# Shaping a minibinder against a DUF1934 protein

The starting design is a 72-residue minibinder that lays its helix across the strands of its target, a DUF1934 domain-containing protein from Oscillospiraceae.

Target sequence: MEKQVFINIEGSHSGPEDSYSSQTNTQGVLRLLENGYELSYEEPDDELKGCVTTLLIEDGGLVTMTRDGAYTTQMVMERGQRHVCHYATPFGDMLLGIFAKKVESSVTEDGGELLLHYTIDVNADLASSNELKITVSGQ

Starting binder sequence: MKYRVRVIPLRDENGNKVEEPKEIREVTLDELFKILASYIAAAMLLGRSIKVENDGKGVTYRDTPSEITIEQ

In silico complex, binder last:
């Protein structure tokens, strides 16, 4: 079963020298799975048409974000655990440590909220602290 | 090896174009990766696109609010 949904994405980012916050509204697809939910949406930038972000929200509290672009990028977020994300650049591959302080979901087939608090490090050196709130609502 | 990094905000919080670069820094590869990791992760999770251009002299990472240019 899958539904078209409205998606509000509120985020904040703190680095050593700057911070940003942002809000984005878009539309996507919410799909019920055997052990969780899948939320997918296209990037709003016209120059990157066909770029799709997918969030796999598992019942056990694991959230996997996959983004299809020039390379497929996968970030795994699990409360209290550090996972490695591989990111290719023209200067070599970066190995990013993703540590989630908070992974909380109330998402059901009727919508809900996903709240993520996580840090990103490069070789154990903290690069950023991030908060993401994704709100899913029916049409 | 050292990389020259320039950050240019393309638009301010009100959407107005900002053309003056903020800083040119010489950084090591490790330092460059921290800068990129922060920039890329924020853009990815905030639903923003990143365009990467390589013109043979440098690499530019661009999204709506800013641009990072990297030269060797």
């Amino acid at each position: 079963m899958e539904k078209q949904v409205f998606i509000n994405i509120e985020g904040s980012h703190s680095g050593p020298e700057d911070s940003y916050s942002s809000q984005t509204n878009t539309q996507g697809v919410l799909r019920l799975l055997e052990n969780g939910y899948e939320l997918s949406y296209e990037e709003p930038d016209d120059e990157l048409k066909g770029c799709v972000t997918t969030l796999l929200i598992e019942d056990g509290g694991l959230v996997t974000m996959t983004r299809d672009g020039a390379y497929t990028t996968q970030m795994v977020m699990e409360r209290g655990q550090r996972h490695v994300c591989h990111y290719a650049t023209p200067f070599g591959d970066m190995l990013l440590g993703i540590f989630a302080k908070k992974v909380e979901s109330s998402v059901t087939e009727d919508g809900g909220e996903l709240l993520l608090h996580y840090t990103i490090d490069v070789n154990a050196d903290l690069a950023s602290s991030n908060e993401l709130k994704i709100t899913v609502s029916g049409q | 090896m050292k990389y020259r990094v320039r950050v240019i905000p393309l638009r301010d919080e009100n959407g107005n174009k900002v053309e003056e670069p903020k800083e040119i820094r010489e950084v090591t590869l490790d330092e460059l990766f921290k800068i990129l990791a922060s920039y890329i992760a924020a853009a990815m999770l905030l639903g923003r696109s990143i365009k990467v251009e390589n013109d043979g002299k440098g690499v530019t990472y661009r999204d709506t609010p800013s641009e990072i240019t990297i030269e060797q």

Early in the binder's helix, L32, F33 and L36 cover the target's F91 and M94. Further along, binder I40, A41 and M44 meet target Y87, I120 and T73, while binder L45 sits among target M65, M75, Y118 and L132.

All structures and binding effects here are model predictions, and experiments might show otherwise. Each mutant is made from the incumbent, the best binder so far, and compared with it.

## The helix and its neighbouring loops

Problem: If we introduce A to K at position 42 and M to F at position 44, should we expect the binder to improve?

Solution: No, expect no meaningful change. Binder K42 adds a salt bridge to target D18, and F44 spreads over target M65, R67, T73 and M75. However, binder L45 loses target M65, M75 and Y118, which may cancel the gains. The starting design stays.

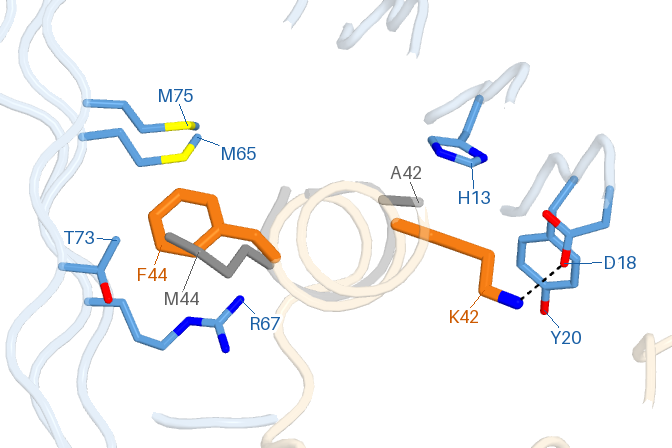
A to K at position 42 and M to F at position 44 near target D18, M65 and M75, with old side chains gray, new ones orange and target residues blue. Only one of the repeated predictions is pictured each time, with dashes for its possible hydrogen bonds; only those that persist from model to model count as bonds in the text.

Problem: True or false: L to M at position 32 with L to Y at position 46 weakens predicted binding.

Solution: False; predicted binding barely shifts, and neither mutation is kept. Binder M32 touches target F91 as leucine does. Y46 hydrogen-bonds to the backbone of target G11, S12 and Y20 but gives up a backbone bond to target T24, perhaps an even trade.

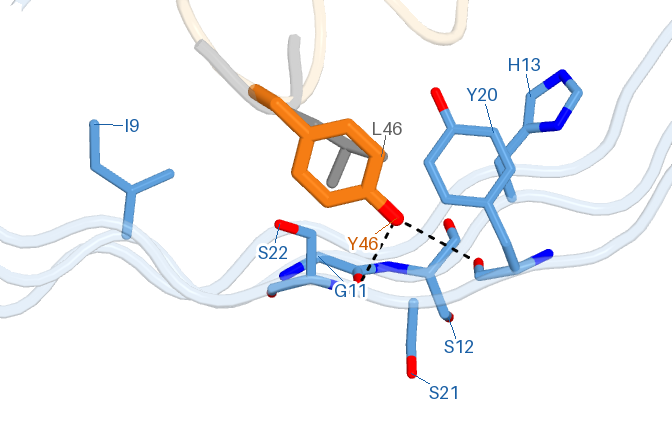
L to Y at position 46, beside target G11, S12 and Y20.

Problem: Evaluate F to L at position 33 with G to L at position 47: better binder, worse binder, or equivalent?

Solution: Worse, by prediction, with no reliable placement on the target. Leucine may cover target F91 through M94 less well than the binder's F33 ring, or it may crowd the loop where glycine skims target E43 and P44.

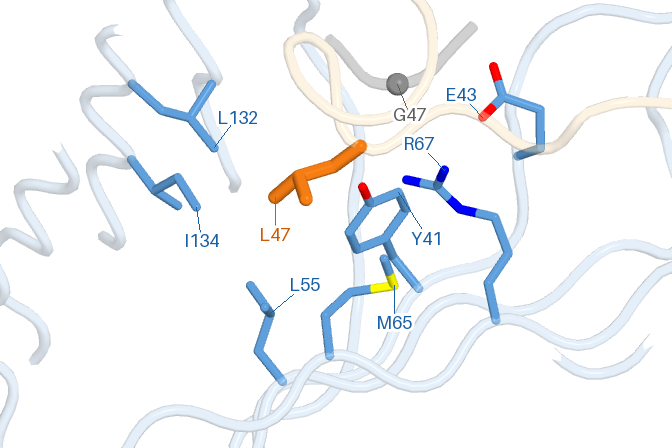
G to L at position 47, near target Y41, E43 and R67.

Problem: If we introduce F to K at position 33 and Q to D at position 72, should we expect improvement?

Solution: No, expect a decline, and an uncertain pose. Binder Q72 only grazes target F91, so the likelier cause is a charged lysine replacing the ring against the target's nonpolar F91 and M94.

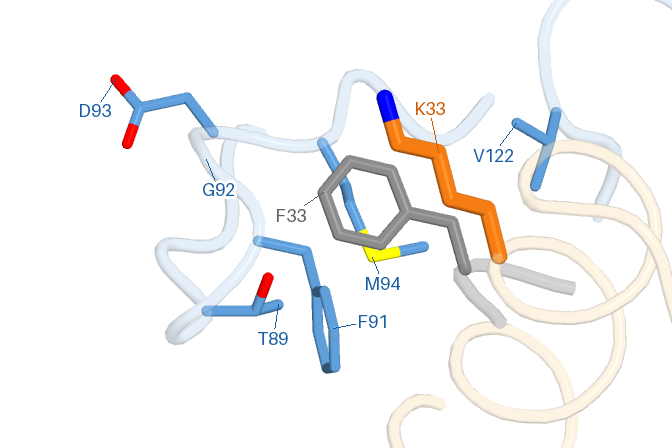
F to K at position 33, near target F91, M94 and V122.

Problem: True or false: L to M at position 45, S to E at position 49 and P to N at position 65 together weaken predicted binding.

Solution: False, it is predicted to strengthen, and this mutant becomes the incumbent. Binder M45 keeps target L132 and turns toward G11, S12 and N130, a surface that may suit an unbranched side chain. Binder E49 and N65 make only glancing contacts, while S38 and A42 gain target P16 and Y20. No single mutation can take the credit.

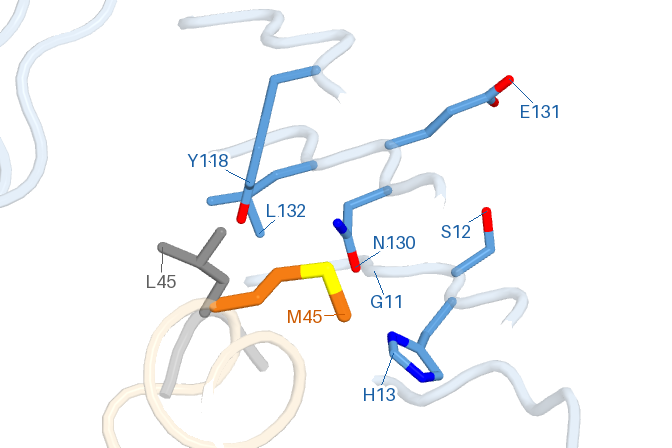
L to M at position 45, among target G11, S12, N130 and L132.

Problem: Evaluate Y to K at position 3, A to Y at position 43 and L to N at position 46: better, worse, or equivalent?

Solution: A worse binder is predicted, without a dependable pose. The mutations remove side chains resting on target F91, Y20 and S22, and add bulk where the binder's backbone bonds to target R67. Any of these could be responsible.

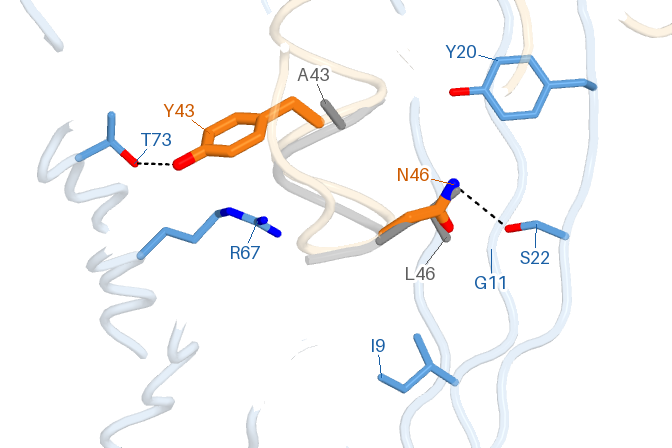
L to N at position 46 and A to Y at position 43, near target Y20, S22 and R67.

## The helix against the target's strands

Problem: If we introduce P to R at position 9 and A to K at position 42, should we expect improvement?

Solution: Yes, improvement is expected, and both carry forward. Binder K42 still lies against target H13 and Y20, and its charged tip reaches the acidic D18. Binder E49 and N65 gain hydrogen bonds to the target's A70 backbone and Y20. Binder R9 finds no lasting partner, so its contribution is unclear.

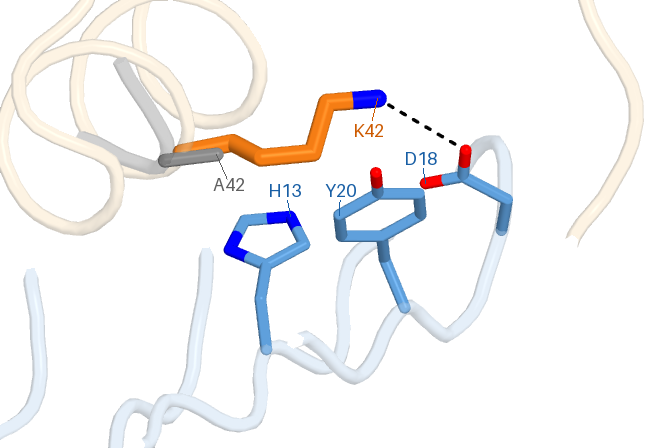
A to K at position 42, beside target H13, D18 and Y20.

Problem: True or false: F to N at position 33 with M to F at position 44 weakens predicted binding.

Solution: True, modelled binding is weaker. Small, polar N33 loses target F91 and G92 and scarcely reaches M94 and V122, and binder M45 loses target L132. Binder F44 keeps methionine's partners, which points to position 33 as the probable cause.

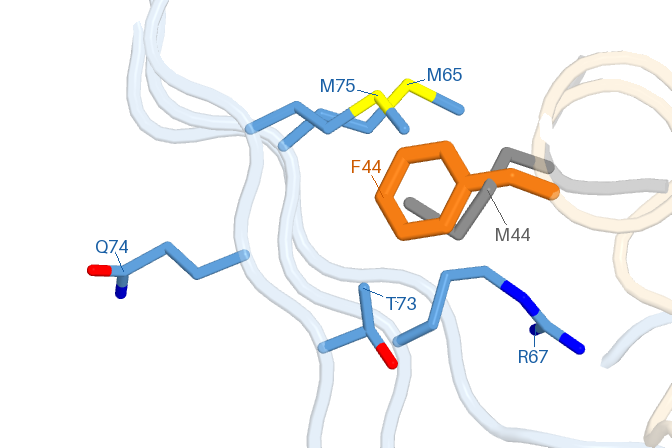
M to F at position 44, near target M65, R67, T73 and M75.

Problem: Evaluate I to Y at position 35 with M to F at position 44: better, worse, or equivalent?

Solution: A better binder is predicted, and it becomes the incumbent. Binder Y35 extends from target E17 onto P16, and rings often stack well on proline. F44 may fill the patch of target M65, R67, T73 and M75 more snugly. Binder R9 now forms a salt bridge with target D18 and bonds to the S19 backbone, while binder K17 pairs with target E47.

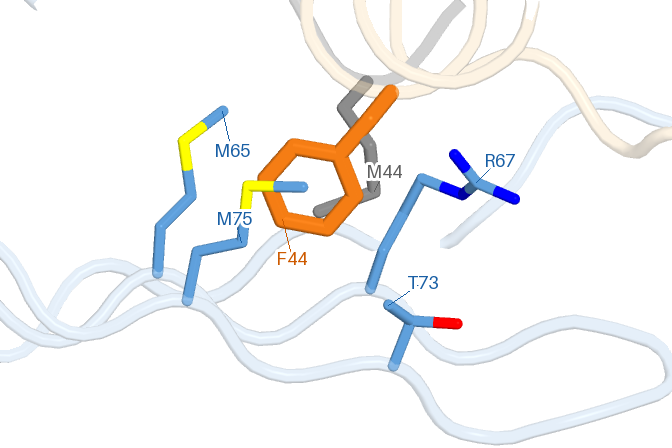
M to F at position 44, near target M65, R67, T73 and M75.

Problem: If we introduce K to R at position 34 and L to R at position 46, should we expect improvement?

Solution: No, expect a steep decline. Binder R34 trades target D125 for V122, and R46 adds a hydrogen bond to target Y20. The cost may lie in the binder's first strand, where V7 lets go of target E17, and R9 of target D18 and S19.

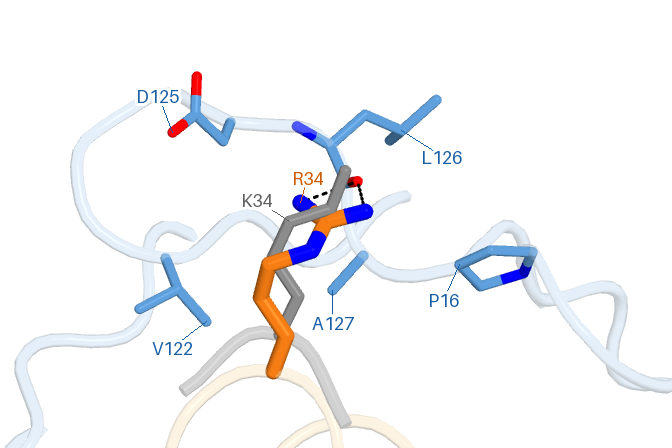
K to R at position 34, near target V122 and D125.

## The helix face and the loop beyond it

Problem: True or false: L to V at position 29, I to G at position 50 and Y to F at position 61 together weaken predicted binding.

Solution: True, it is predicted to be much weaker, and no trustworthy pose emerges. The original residues only brush the target, around R67, Y87 and F91, so contacts explain little. Trimming them may unsettle the binder's own fold.

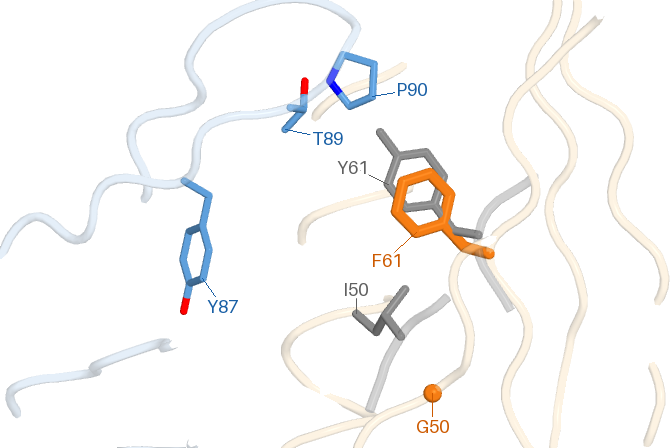
Y to F at position 61 and I to G at position 50, near target Y87, T89 and P90.

Problem: Evaluate F to L at position 33 with E to R at position 49: better, worse, or equivalent?

Solution: Far worse, by prediction. Binder L33 keeps target M94 but loses F91, G92 and V122, again suggesting a need for a broad ring. Binder R49 bonds to the target's backbone at K49 instead of A70, and the binder's V7 and R9 contacts disappear.

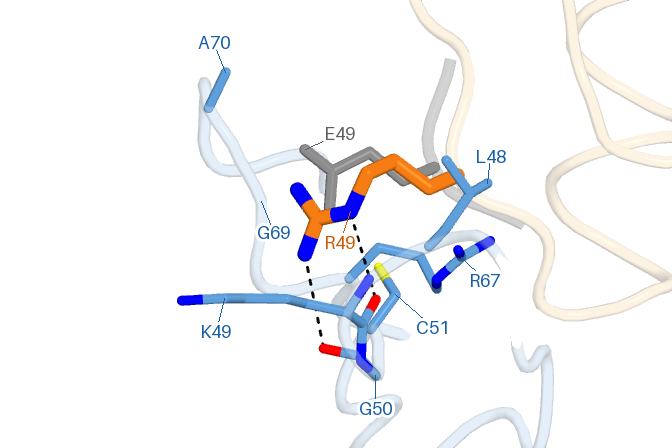
E to R at position 49, near target K49, C51 and A70.

Problem: If we introduce A to L at position 37 and F to L at position 44, should we expect improvement?

Solution: No, expect a large decline. Binder L37 adds bulk against target V122 and A127, while L44 loses target M65, R67 and M75. The binder shifts and sheds its V7 and R9 contacts, possibly because one site is overfilled and the other underfilled.

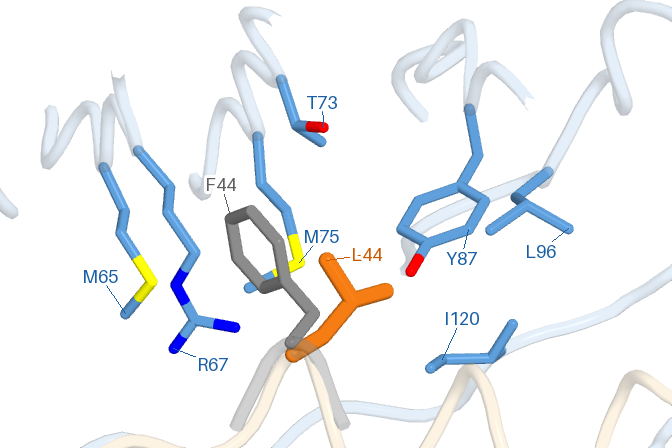
F to L at position 44, near target M65, T73, M75 and Y87.

Problem: True or false: A to E at position 37 with Y to R at position 39 weakens predicted binding.

Solution: True, computed binding is far weaker. Binder E37 hydrogen-bonds to target S128, but placing its charge against the target's nonpolar I120 and V122 is probably costly. Binder R39 pairs with target D18 as binder R9 loses it, so that bridge merely replaces another.

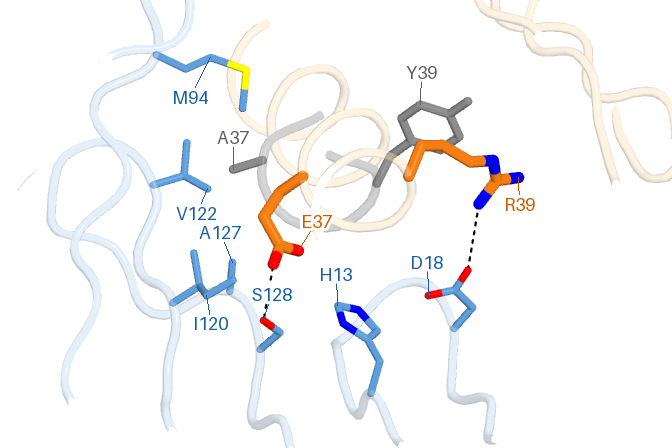
A to E at position 37 and Y to R at position 39, near target D18, I120, V122 and S128.

## The loop after the first strand, and both ends of the helix

Problem: Evaluate R to F at position 11 with L to R at position 36: better, worse, or equivalent?

Solution: A much worse binder is predicted, with its placement unresolved. Phenylalanine cannot reproduce binder R11's salt bridges to target D46 and E47, and arginine brings charge to where leucine rests on target T89 and M94. Either mismatch could matter.

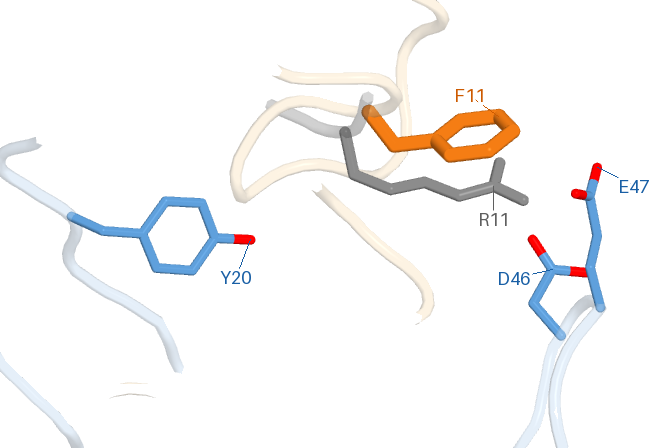
R to F at position 11, laid onto the incumbent's pose near target Y20, D46 and E47.

Problem: If we introduce R to Y at position 11 and E to D at position 13, should we expect improvement?

Solution: No, expect a sharp decline. Binder Y11 loses target D46 and E47, and the shorter D13 holds target Y20 but no longer reaches S21. The binder's V7 and R9 contacts also go. With the helix unchanged, this suggests that the loop matters in itself.

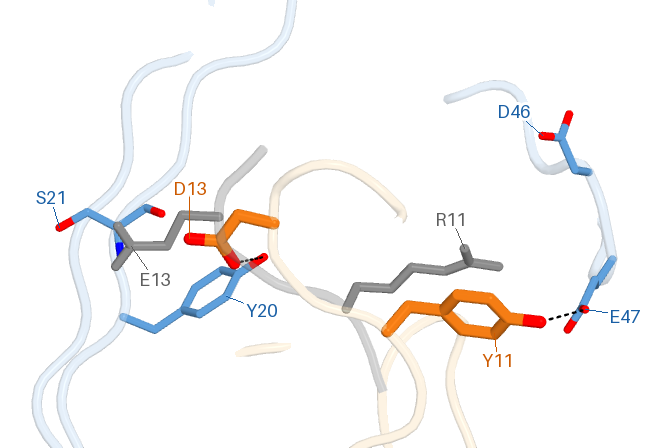
E to D at position 13 and R to Y at position 11, near target Y20, S21, D46 and E47.

Problem: True or false: E to A at position 13 with F to V at position 44 weakens predicted binding.

Solution: True, and the predicted loss is large. Binder A13 leaves target Y20 and S21, V44 retains only target R67, and the binder's V7 and R9 contacts vanish again. Both replacements appear too short for their sites.

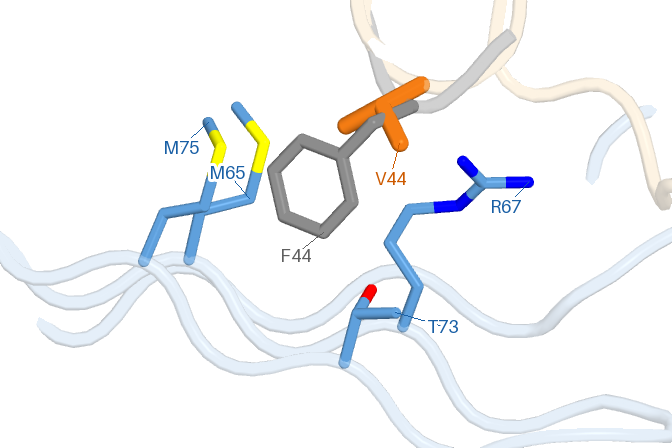
F to V at position 44, near target M65, R67, T73 and M75.

Problem: Evaluate L to E at position 46, R to Y at position 48 and K to R at position 51: better, worse, or equivalent?

Solution: Far worse in the model. Hydrogen bonds form to target S22, T24 and the E47 backbone. They apparently cannot repay the loss of leucine's packing on target Y20, arginine's salt bridge to target E43, and the binder's V7 and R9 contacts.

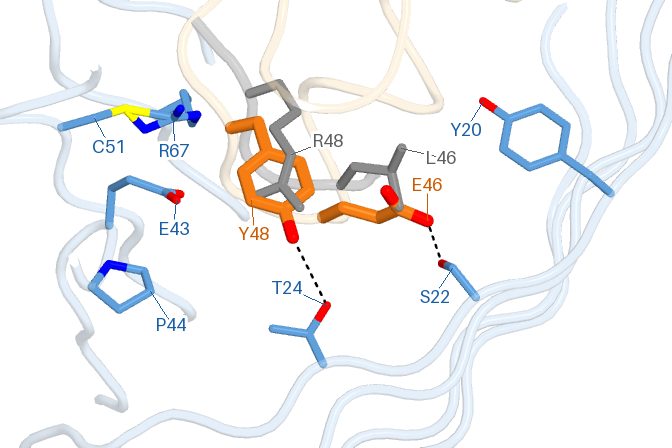
R to Y at position 48 and L to E at position 46, near target Y20, S22, T24 and E43.

Problem: If we introduce F to Y at position 33 and T to A at position 64, should we expect improvement?

Solution: Yes, improvement is expected, and both are kept. Binder Y33 preserves ring contact with target F91, M94 and V122 and adds a hydrogen bond to the F91 backbone. Binder A64 settles against target L48, and binder K22 pairs with target D18. Either mutation, or both, may supply the gain.

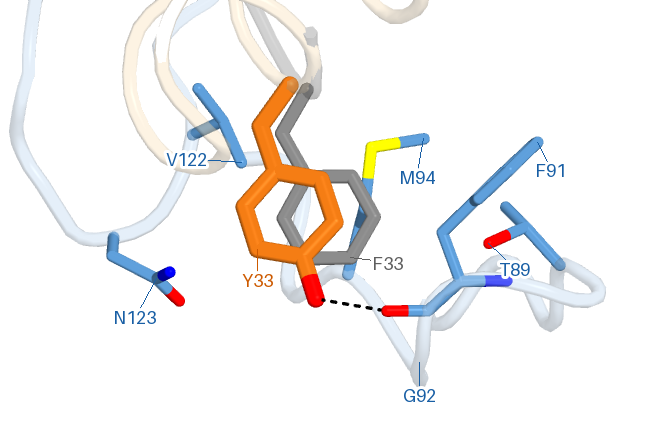
F to Y at position 33, near target F91, M94 and V122.

## The whole interface

This last mutant is the best overall, predicted to bind far better than the start and with a confidently modelled interface. It carries the new residues R9, Y33, Y35, K42, F44, M45, E49, A64 and N65.

Final binder sequence: MKYRVRVIRLRDENGNKVEEPKEIREVTLDELYKYLASYIAKAFMLGREIKVENDGKGVTYRDANSEITIEQ

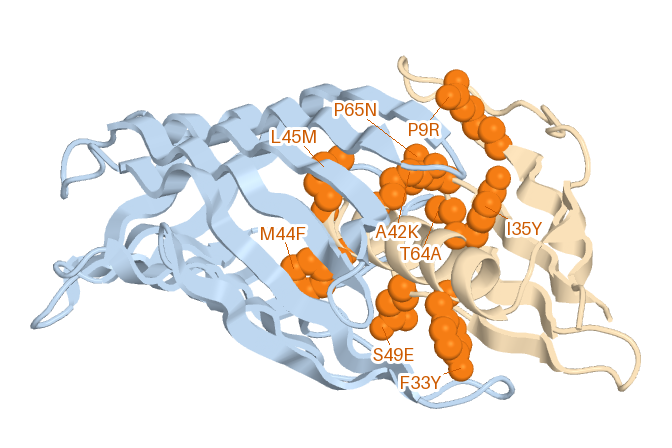
The final complex, with the target pale blue, the binder pale orange and side chains that differ from the start as orange spheres.

Because the mutations come in groups, preferences at single positions are inferences. The predictions favor a largely nonpolar helix face. It has an aromatic ring at binder position 33 for target F91, M94 and V122, leucine at 36 and a small alanine at 37. Further along, it has phenylalanine or methionine at 44 for target M65 and M75, methionine at 45, and leucine or tyrosine at 46 for target Y20.

Around that face, they favor tyrosine at 35 over target P16, and long, charged side chains. Binder R9 and K42 meet target D18, R11 meets target E47, and R48 meets target E43, while glutamates at 13 and 49 reach the target's backbone.

They disfavor losing the ring at 33, putting leucine or valine at 44, enlarging 37, and placing charge at 36, 37 or 46. Mutants that gain a local hydrogen bond while losing the contacts of binder V7 and R9 are consistently predicted to bind much worse.